# Minibinder design against an IS110 family transposase

The starting design is a 65-residue minibinder that lays two helices against a mostly helical surface of an IS110 family transposase from Rhodobacterales. The target sequence may cover just one domain of the protein.

Target: MNTVSPERVIGIDVSRDWLDIHCLPGGERFRLPNAPEGHAQAVTMARRQGALVCFEATGGQEWRLWAALDAAEIVTRQLPPAQIKAFAASRGTRAKTDRIDAELIARFMVFRPDAGRSHPAGKVRGLRA

Starting design: SILDDIEYIIRLIRIIINRLIDELEENPDDESPESKAKYFTIGILSYIIYKLRKIAEEIEEEEEQ

The two are predicted to dock like this:
Amino acid sequence: MNTVSPERVIGIDVSRDWLDIHCLPGGERFRLPNAPEGHAQAVTMARRQGALVCFEATGGQEWRLWAALDAAEIVTRQLPPAQIKAFAASRGTRAKTDRIDAELIARFMVFRPDAGRSHPAGKVRGLRA
Amino acid sequence: SILDDIEYIIRLIRIIINRLIDELEENPDDESPESKAKYFTIGILSYIIYKLRKIAEEIEEEEEQ
Repeated sequence: MNTVSPERVIGIDVSRDWLDIHCLPGGERFRLPNAPEGHAQAVTMARRQGALVCFEATGGQEWRLWAALDAAEIVTRQLPPAQIKAFAASRGTRAKTDRIDAELIARFMVFRPDAGRSHPAGKVRGLRA
Repeated sequence: SILDDIEYIIRLIRIIINRLIDELEENPDDESPESKAKYFTIGILSYIIYKLRKIAEEIEEEEEQ
């Protein structure tokens, strides 16, 4: 699916216990628990803003967040970590420790609006709805 | 069919989720125990939808064989 750059983006850095959130263009930052209530809070945040939500592939820590976003039909993208790192290096905004954070995730999504993949279960219904 | 029943259950759960979200958006700064319970409920119901979709996918794969 081709997209124009999203007007509002929420980048989420998913760890075992936390969701670290960076909202663009405003720059707001939040930390929510990586738990049912935090996932639902991220959903309501995205809906209120009309924002696209993005996060990097983490090998499984993100599946519950992704499920919540899909259940609420929030536009989402799972982004490839290697491309996010290359983006950071090419712009000179590289992290001091190679760590990908929520701001970098959000800014990469704005830079590459066609990057990543949508939730598999939602892609068919979202496109037809 | 079993697949139709699963889809119907998912639709019912989405109705509940959407109603809860609408209630939370009426008072978005509310941090009461009731609001926190609604957030928790939305999260759990979303996981149930995900699991139901996985079950449906397995059934579809078996029926294609």

Binder helix 2 supplies most of the interface, running from Y39 and F40, near target P36 and E37, through Y47 and Y50 to R53, which pairs with target D70. Helix 1 adds contacts through R14 and I21. All structures here are computed, so every effect on binding is a prediction rather than a measurement.

Trial 1. E7→P/Y47→E is predicted to impair binding relative to the starting design. Binder Y47 rests against target P36, H39 and R64 and hydrogen-bonds to H39, while E7 has no steady partner. The variant cannot be placed reliably on the target. Glutamate removes the aromatic ring and proline may disrupt helix 1, so either could be responsible.

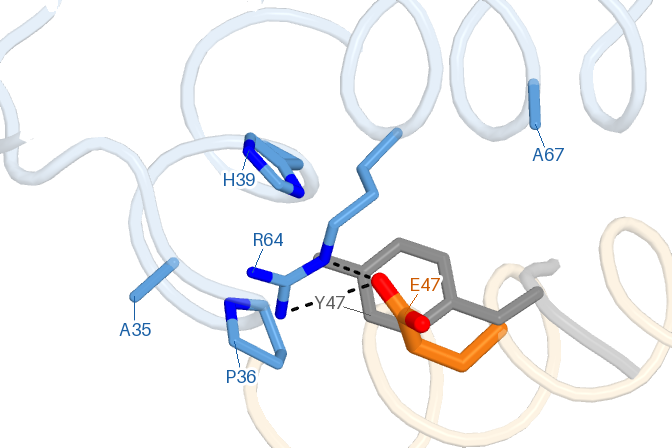
Y47→E near target P36, H39 and R64, with the old side chain gray, the new one orange and target residues blue. Here and below, any dashes link polar atoms that lie close in one sampled model; some don't hold up in repeat predictions, and the text doesn't count them.

Trial 2. With Y39→F/R53→P, predicted affinity falls. Binder Y39 lies over target E37, A40 and Q41, while R53 forms a salt bridge with target D70 and touches A121. The variant's position is uncertain. Proline cannot keep that bridge and probably strains helix 2, though the missing tyrosine hydroxyl may also matter.

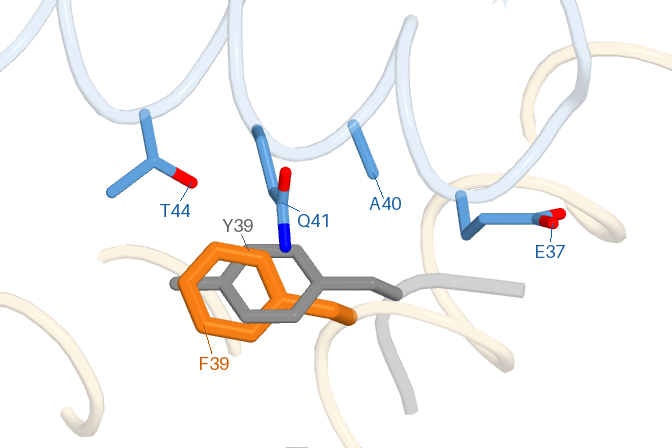
Y39→F beside target E37, A40, Q41 and T44.

Trial 3. R14→I/I21→Y is predicted to diminish binding. Binder R14 hydrogen-bonds to the backbone of target A71, and I21 sits against target T44 and R47. No dependable arrangement emerges for the variant. An isoleucine side chain cannot donate the hydrogen bond, and tyrosine may be too bulky at 21.

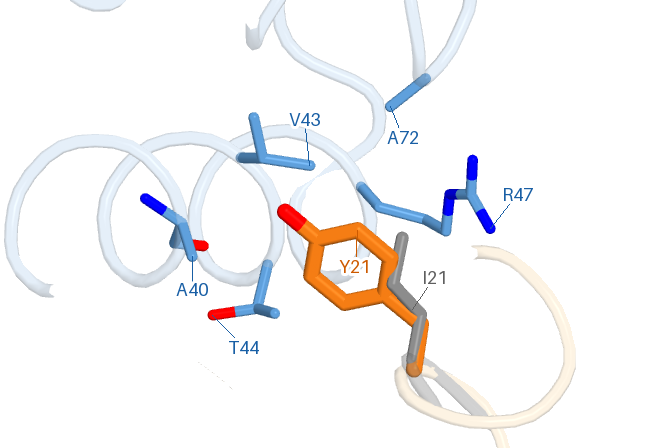
I21→Y, overlaid on the earlier design's pose, near target V43, T44 and R47.

Trial 4. Predicted affinity decreases with R14→Q alone. Glutamine can donate hydrogen bonds, but it is neutral and shorter than arginine, so it may not reach the backbone of target A71. Its contacts are unresolved, but both replacements tried here fit a preference for a long donor.

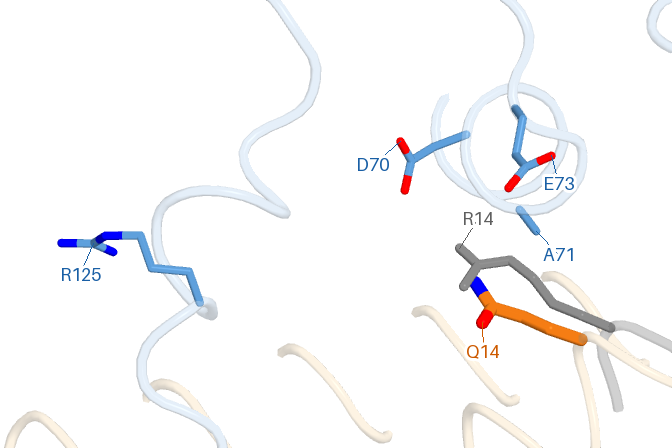
R14→Q with target D70, A71, E73 and R125.

Trial 5. Y39→I is predicted to impair binding. The model no longer settles on a bound arrangement. A short, branched side chain probably cannot cover target E37, A40 and Q41 as the tyrosine ring does, and, like phenylalanine, it offers no hydroxyl to this partly polar patch.

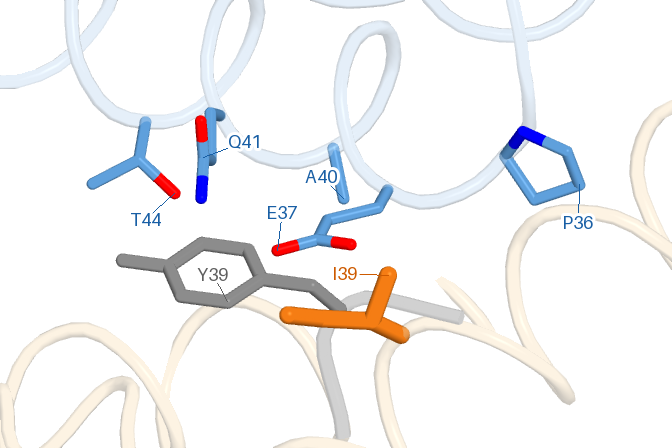
Y39→I near target E37, A40 and Q41.

Trial 6. For L24→F/Y47→W, predicted affinity falls. Binder L24, on helix 1, has no consistent target contact, whereas Y47 fits among target P36, H39 and R64. Tryptophan is larger and lacks the hydroxyl, so it may fit poorly beside H39. With two replacements and no reliable placement, the cause stays open.

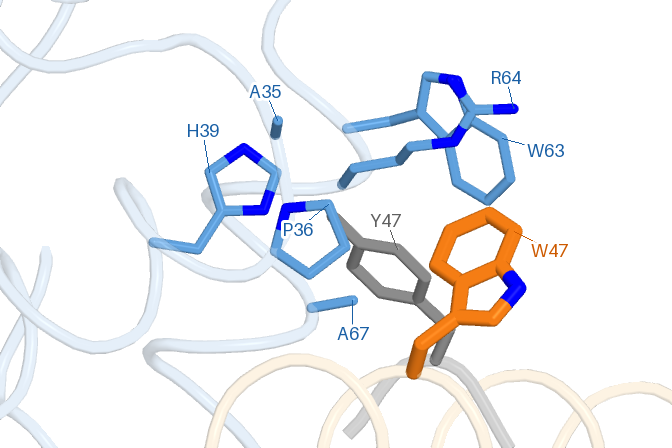
Y47→W among target P36, H39, W63 and R64.

Trial 7. N18→D is predicted to diminish binding. Binder N18, on helix 1, only grazes target R47. Aspartate might be expected to attract that arginine, yet the variant finds no well-defined position, and the contacts do not explain the loss.

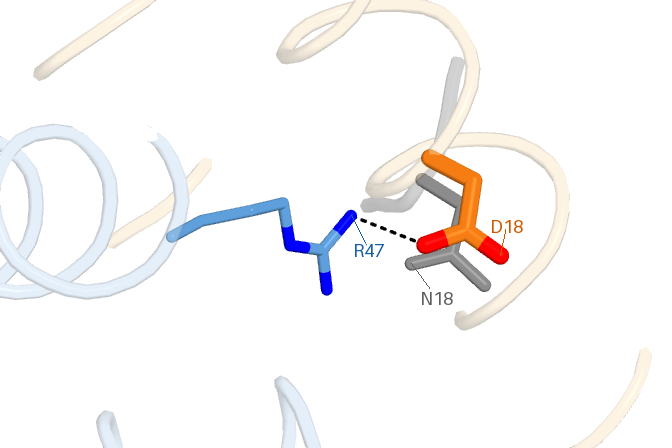
N18→D next to target R47.

Trial 8. N18→K is predicted to improve binding. In place of asparagine's faint contact, lysine puts a positive charge near target R47, which would normally be unfavorable. Elsewhere, binder E25 comes to rest against target R47 and R48, and binder R53 loses contact with target A121. The gain may reflect this adjustment, or lysine's greater tendency to form a helix than either asparagine or aspartate. This variant becomes the current lead, and K18 is carried forward.

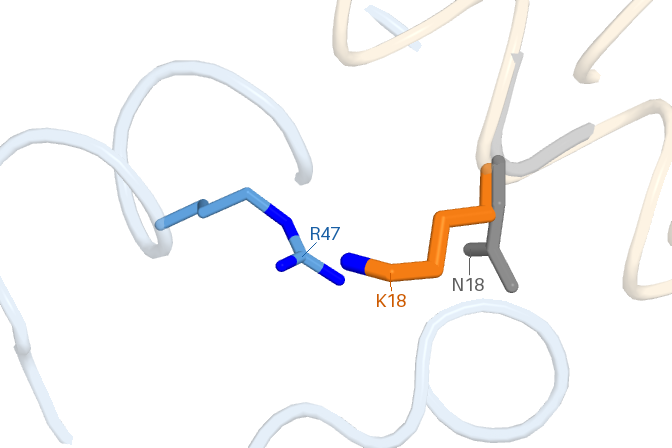
N18→K next to target R47.

Trial 9. With L24→F/Y50→S, predicted affinity falls sharply from that of the current lead. Binder L24 just brushes target T44, while Y50 lies against target W63 and A67. The new contacts are uncertain, but serine is probably too small to cover that hydrophobic patch. A contribution from F24 cannot be excluded.

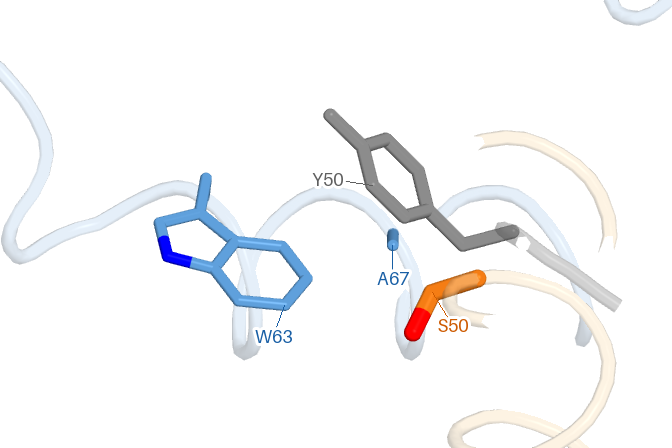
Y50→S beside target W63 and A67.

Trial 10. I17→V/I49→K is predicted to impair binding severely. Both isoleucines, one on each binder helix, make only glancing contact with target A71, which hardly explains so large a loss. The variant has no trustworthy placement. Lysine may bring charge into a nonpolar spot, or the pair may disturb packing between the binder's helices.

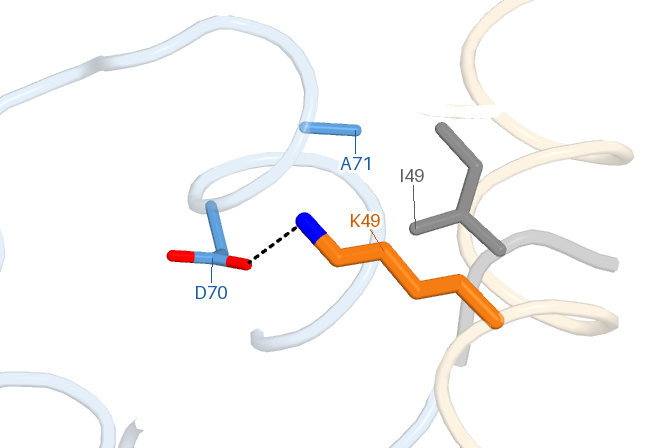
I49→K near target D70 and A71.

Trial 11. Predicted affinity decreases steeply with Y47→F. Phenylalanine keeps the ring that meets target P36, H39 and R64 in the current lead, and lacks only the hydroxyl. Even so, the complex can no longer be modeled with confidence, which suggests that the hydrogen bond to H39 helps fix the binder in place.

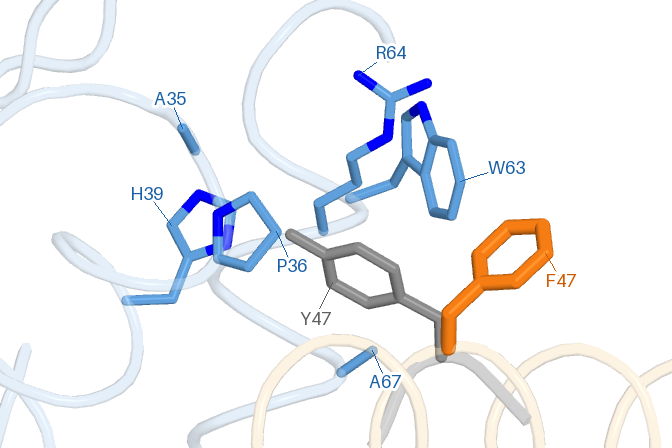
Y47→F among target P36, H39, W63 and R64.

Trial 12. F40→K is predicted to diminish binding. Binder F40 presses against target P36 and E37, whereas lysine only skims them and forms no salt bridge with E37. A flat, nonpolar ring appears to suit the proline surface better than a flexible, charged chain.

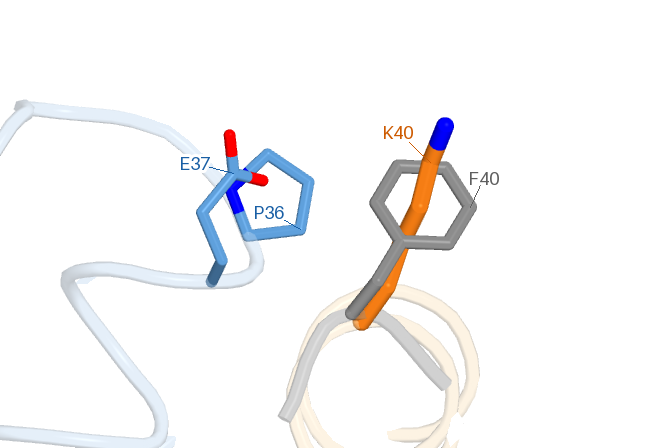
F40→K beside target P36 and E37.

Trial 13. With Y47→I, predicted affinity falls. Isoleucine has neither the ring that lies against target P36 and R64 nor a group to hydrogen-bond with H39, and its placement is unclear. Together with glutamate, tryptophan and phenylalanine, it points to a site that prefers tyrosine's particular shape and hydroxyl.

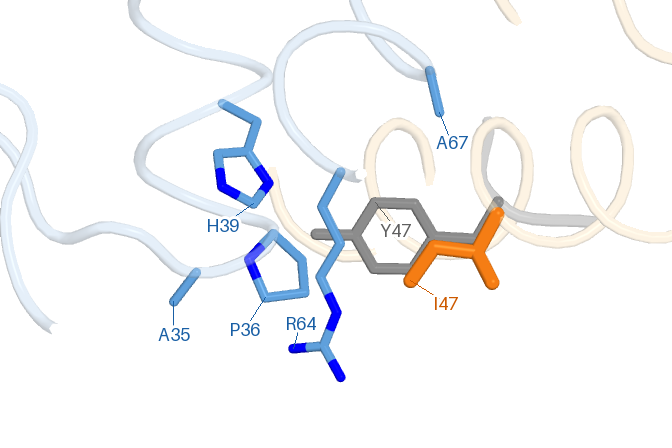
Y47→I near target P36, H39 and R64.

Trial 14. L24→K is predicted to impair binding. Leucine's marginal contact with target T44 explains little, and the variant cannot be positioned with confidence. Leucine may support the binder's own fold, or added positive charge may be unwelcome near the target helix bearing R47 and R48.

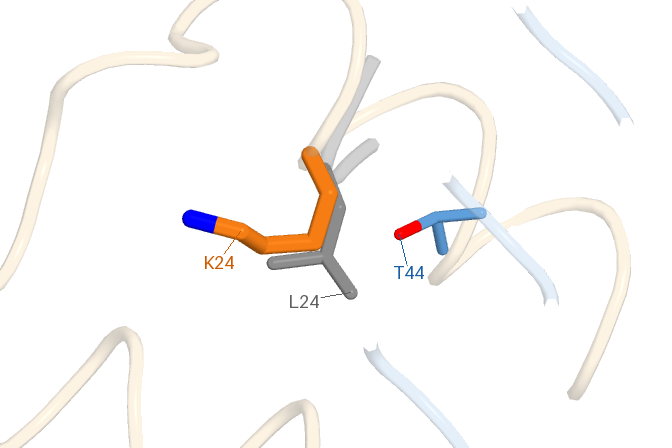
L24→K next to target T44.

Trial 15. Predicted affinity decreases with L24→R/E61→A. Binder L24 lightly touches target T44, and E61, late in helix 2, has no lasting target contact. The new interface is unresolved. The result echoes lysine at 24, although removing the glutamate also makes the binder more positive and may contribute.

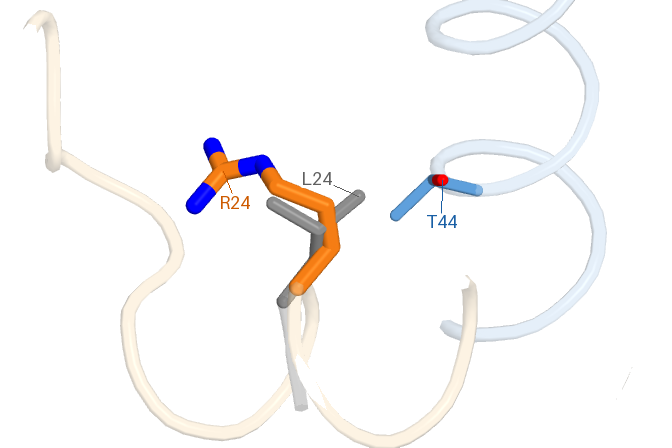
L24→R next to target T44.

Trial 16. I21→L/R53→K is predicted to boost binding strongly. In the current lead, binder I21 rests on target R47; leucine keeps that contact and also reaches target V43. Lysine at 53 preserves the salt bridge with target D70. Elsewhere, binder E7 gains contact with target L127, and binder K18 no longer sits close to the like charge of target R47. Leucine's different branching may seat helix 1 better, but neither replacement is tested alone. Both are carried forward.

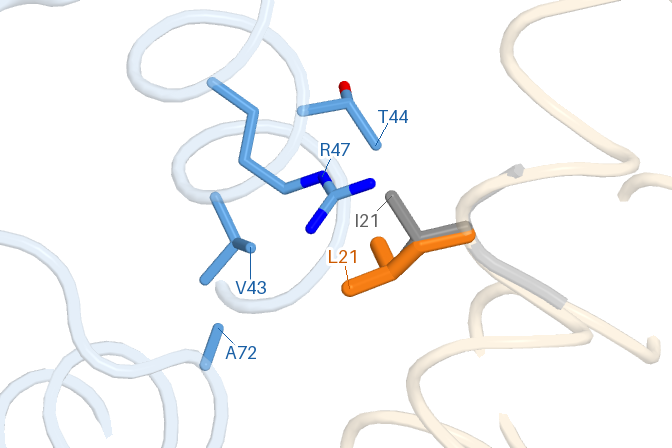
I21→L with target V43, T44, R47 and A72.

The best design overall carries N18→K/I21→L/R53→K. Its predicted binding is far better than that of the starting design, and its interface is modeled with confidence.

Final design: SILDDIEYIIRLIRIIIKRLLDELEENPDDESPESKAKYFTIGILSYIIYKLKKIAEEIEEEEEQ

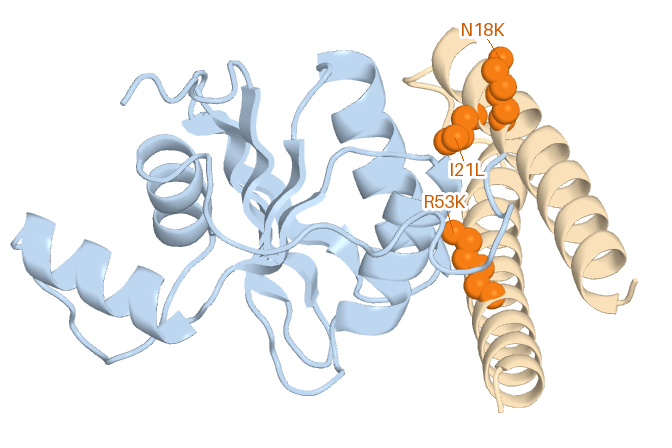
The whole final complex, with the target pale blue, the binder pale orange and side chains that differ from the start as orange spheres.

## What the predictions favor

On binder helix 2, the predictions favor a set of aromatic side chains. The clearest preference is for tyrosine at 47, with its ring against target P36 and R64 and a hydrogen bond to H39. Binder Y39 covers target E37, A40 and Q41, binder F40 covers target P36 and E37, and binder Y50, changed only as part of a pair, covers target W63 and A67. A positive side chain at 53 pairs with target D70, and either arginine or lysine makes that bridge.

On helix 1, they favor arginine at 14 to reach the backbone of target A71, and lysine over asparagine or aspartate at 18. The best design has a medium-sized aliphatic residue, leucine, at 21 against target V43 and R47. Its acidic D22 and E25 form salt bridges with target R47, and its E7 and I10 touch target L127, though none of these contacts is tested in isolation.

The predictions argue against replacing Y47, even conservatively, trading the other interface rings for nonaromatic side chains, or putting positive charge at 24. On the weaker evidence of paired replacements, they also discourage proline within either helix, a bulky ring at 21 and lysine at 49.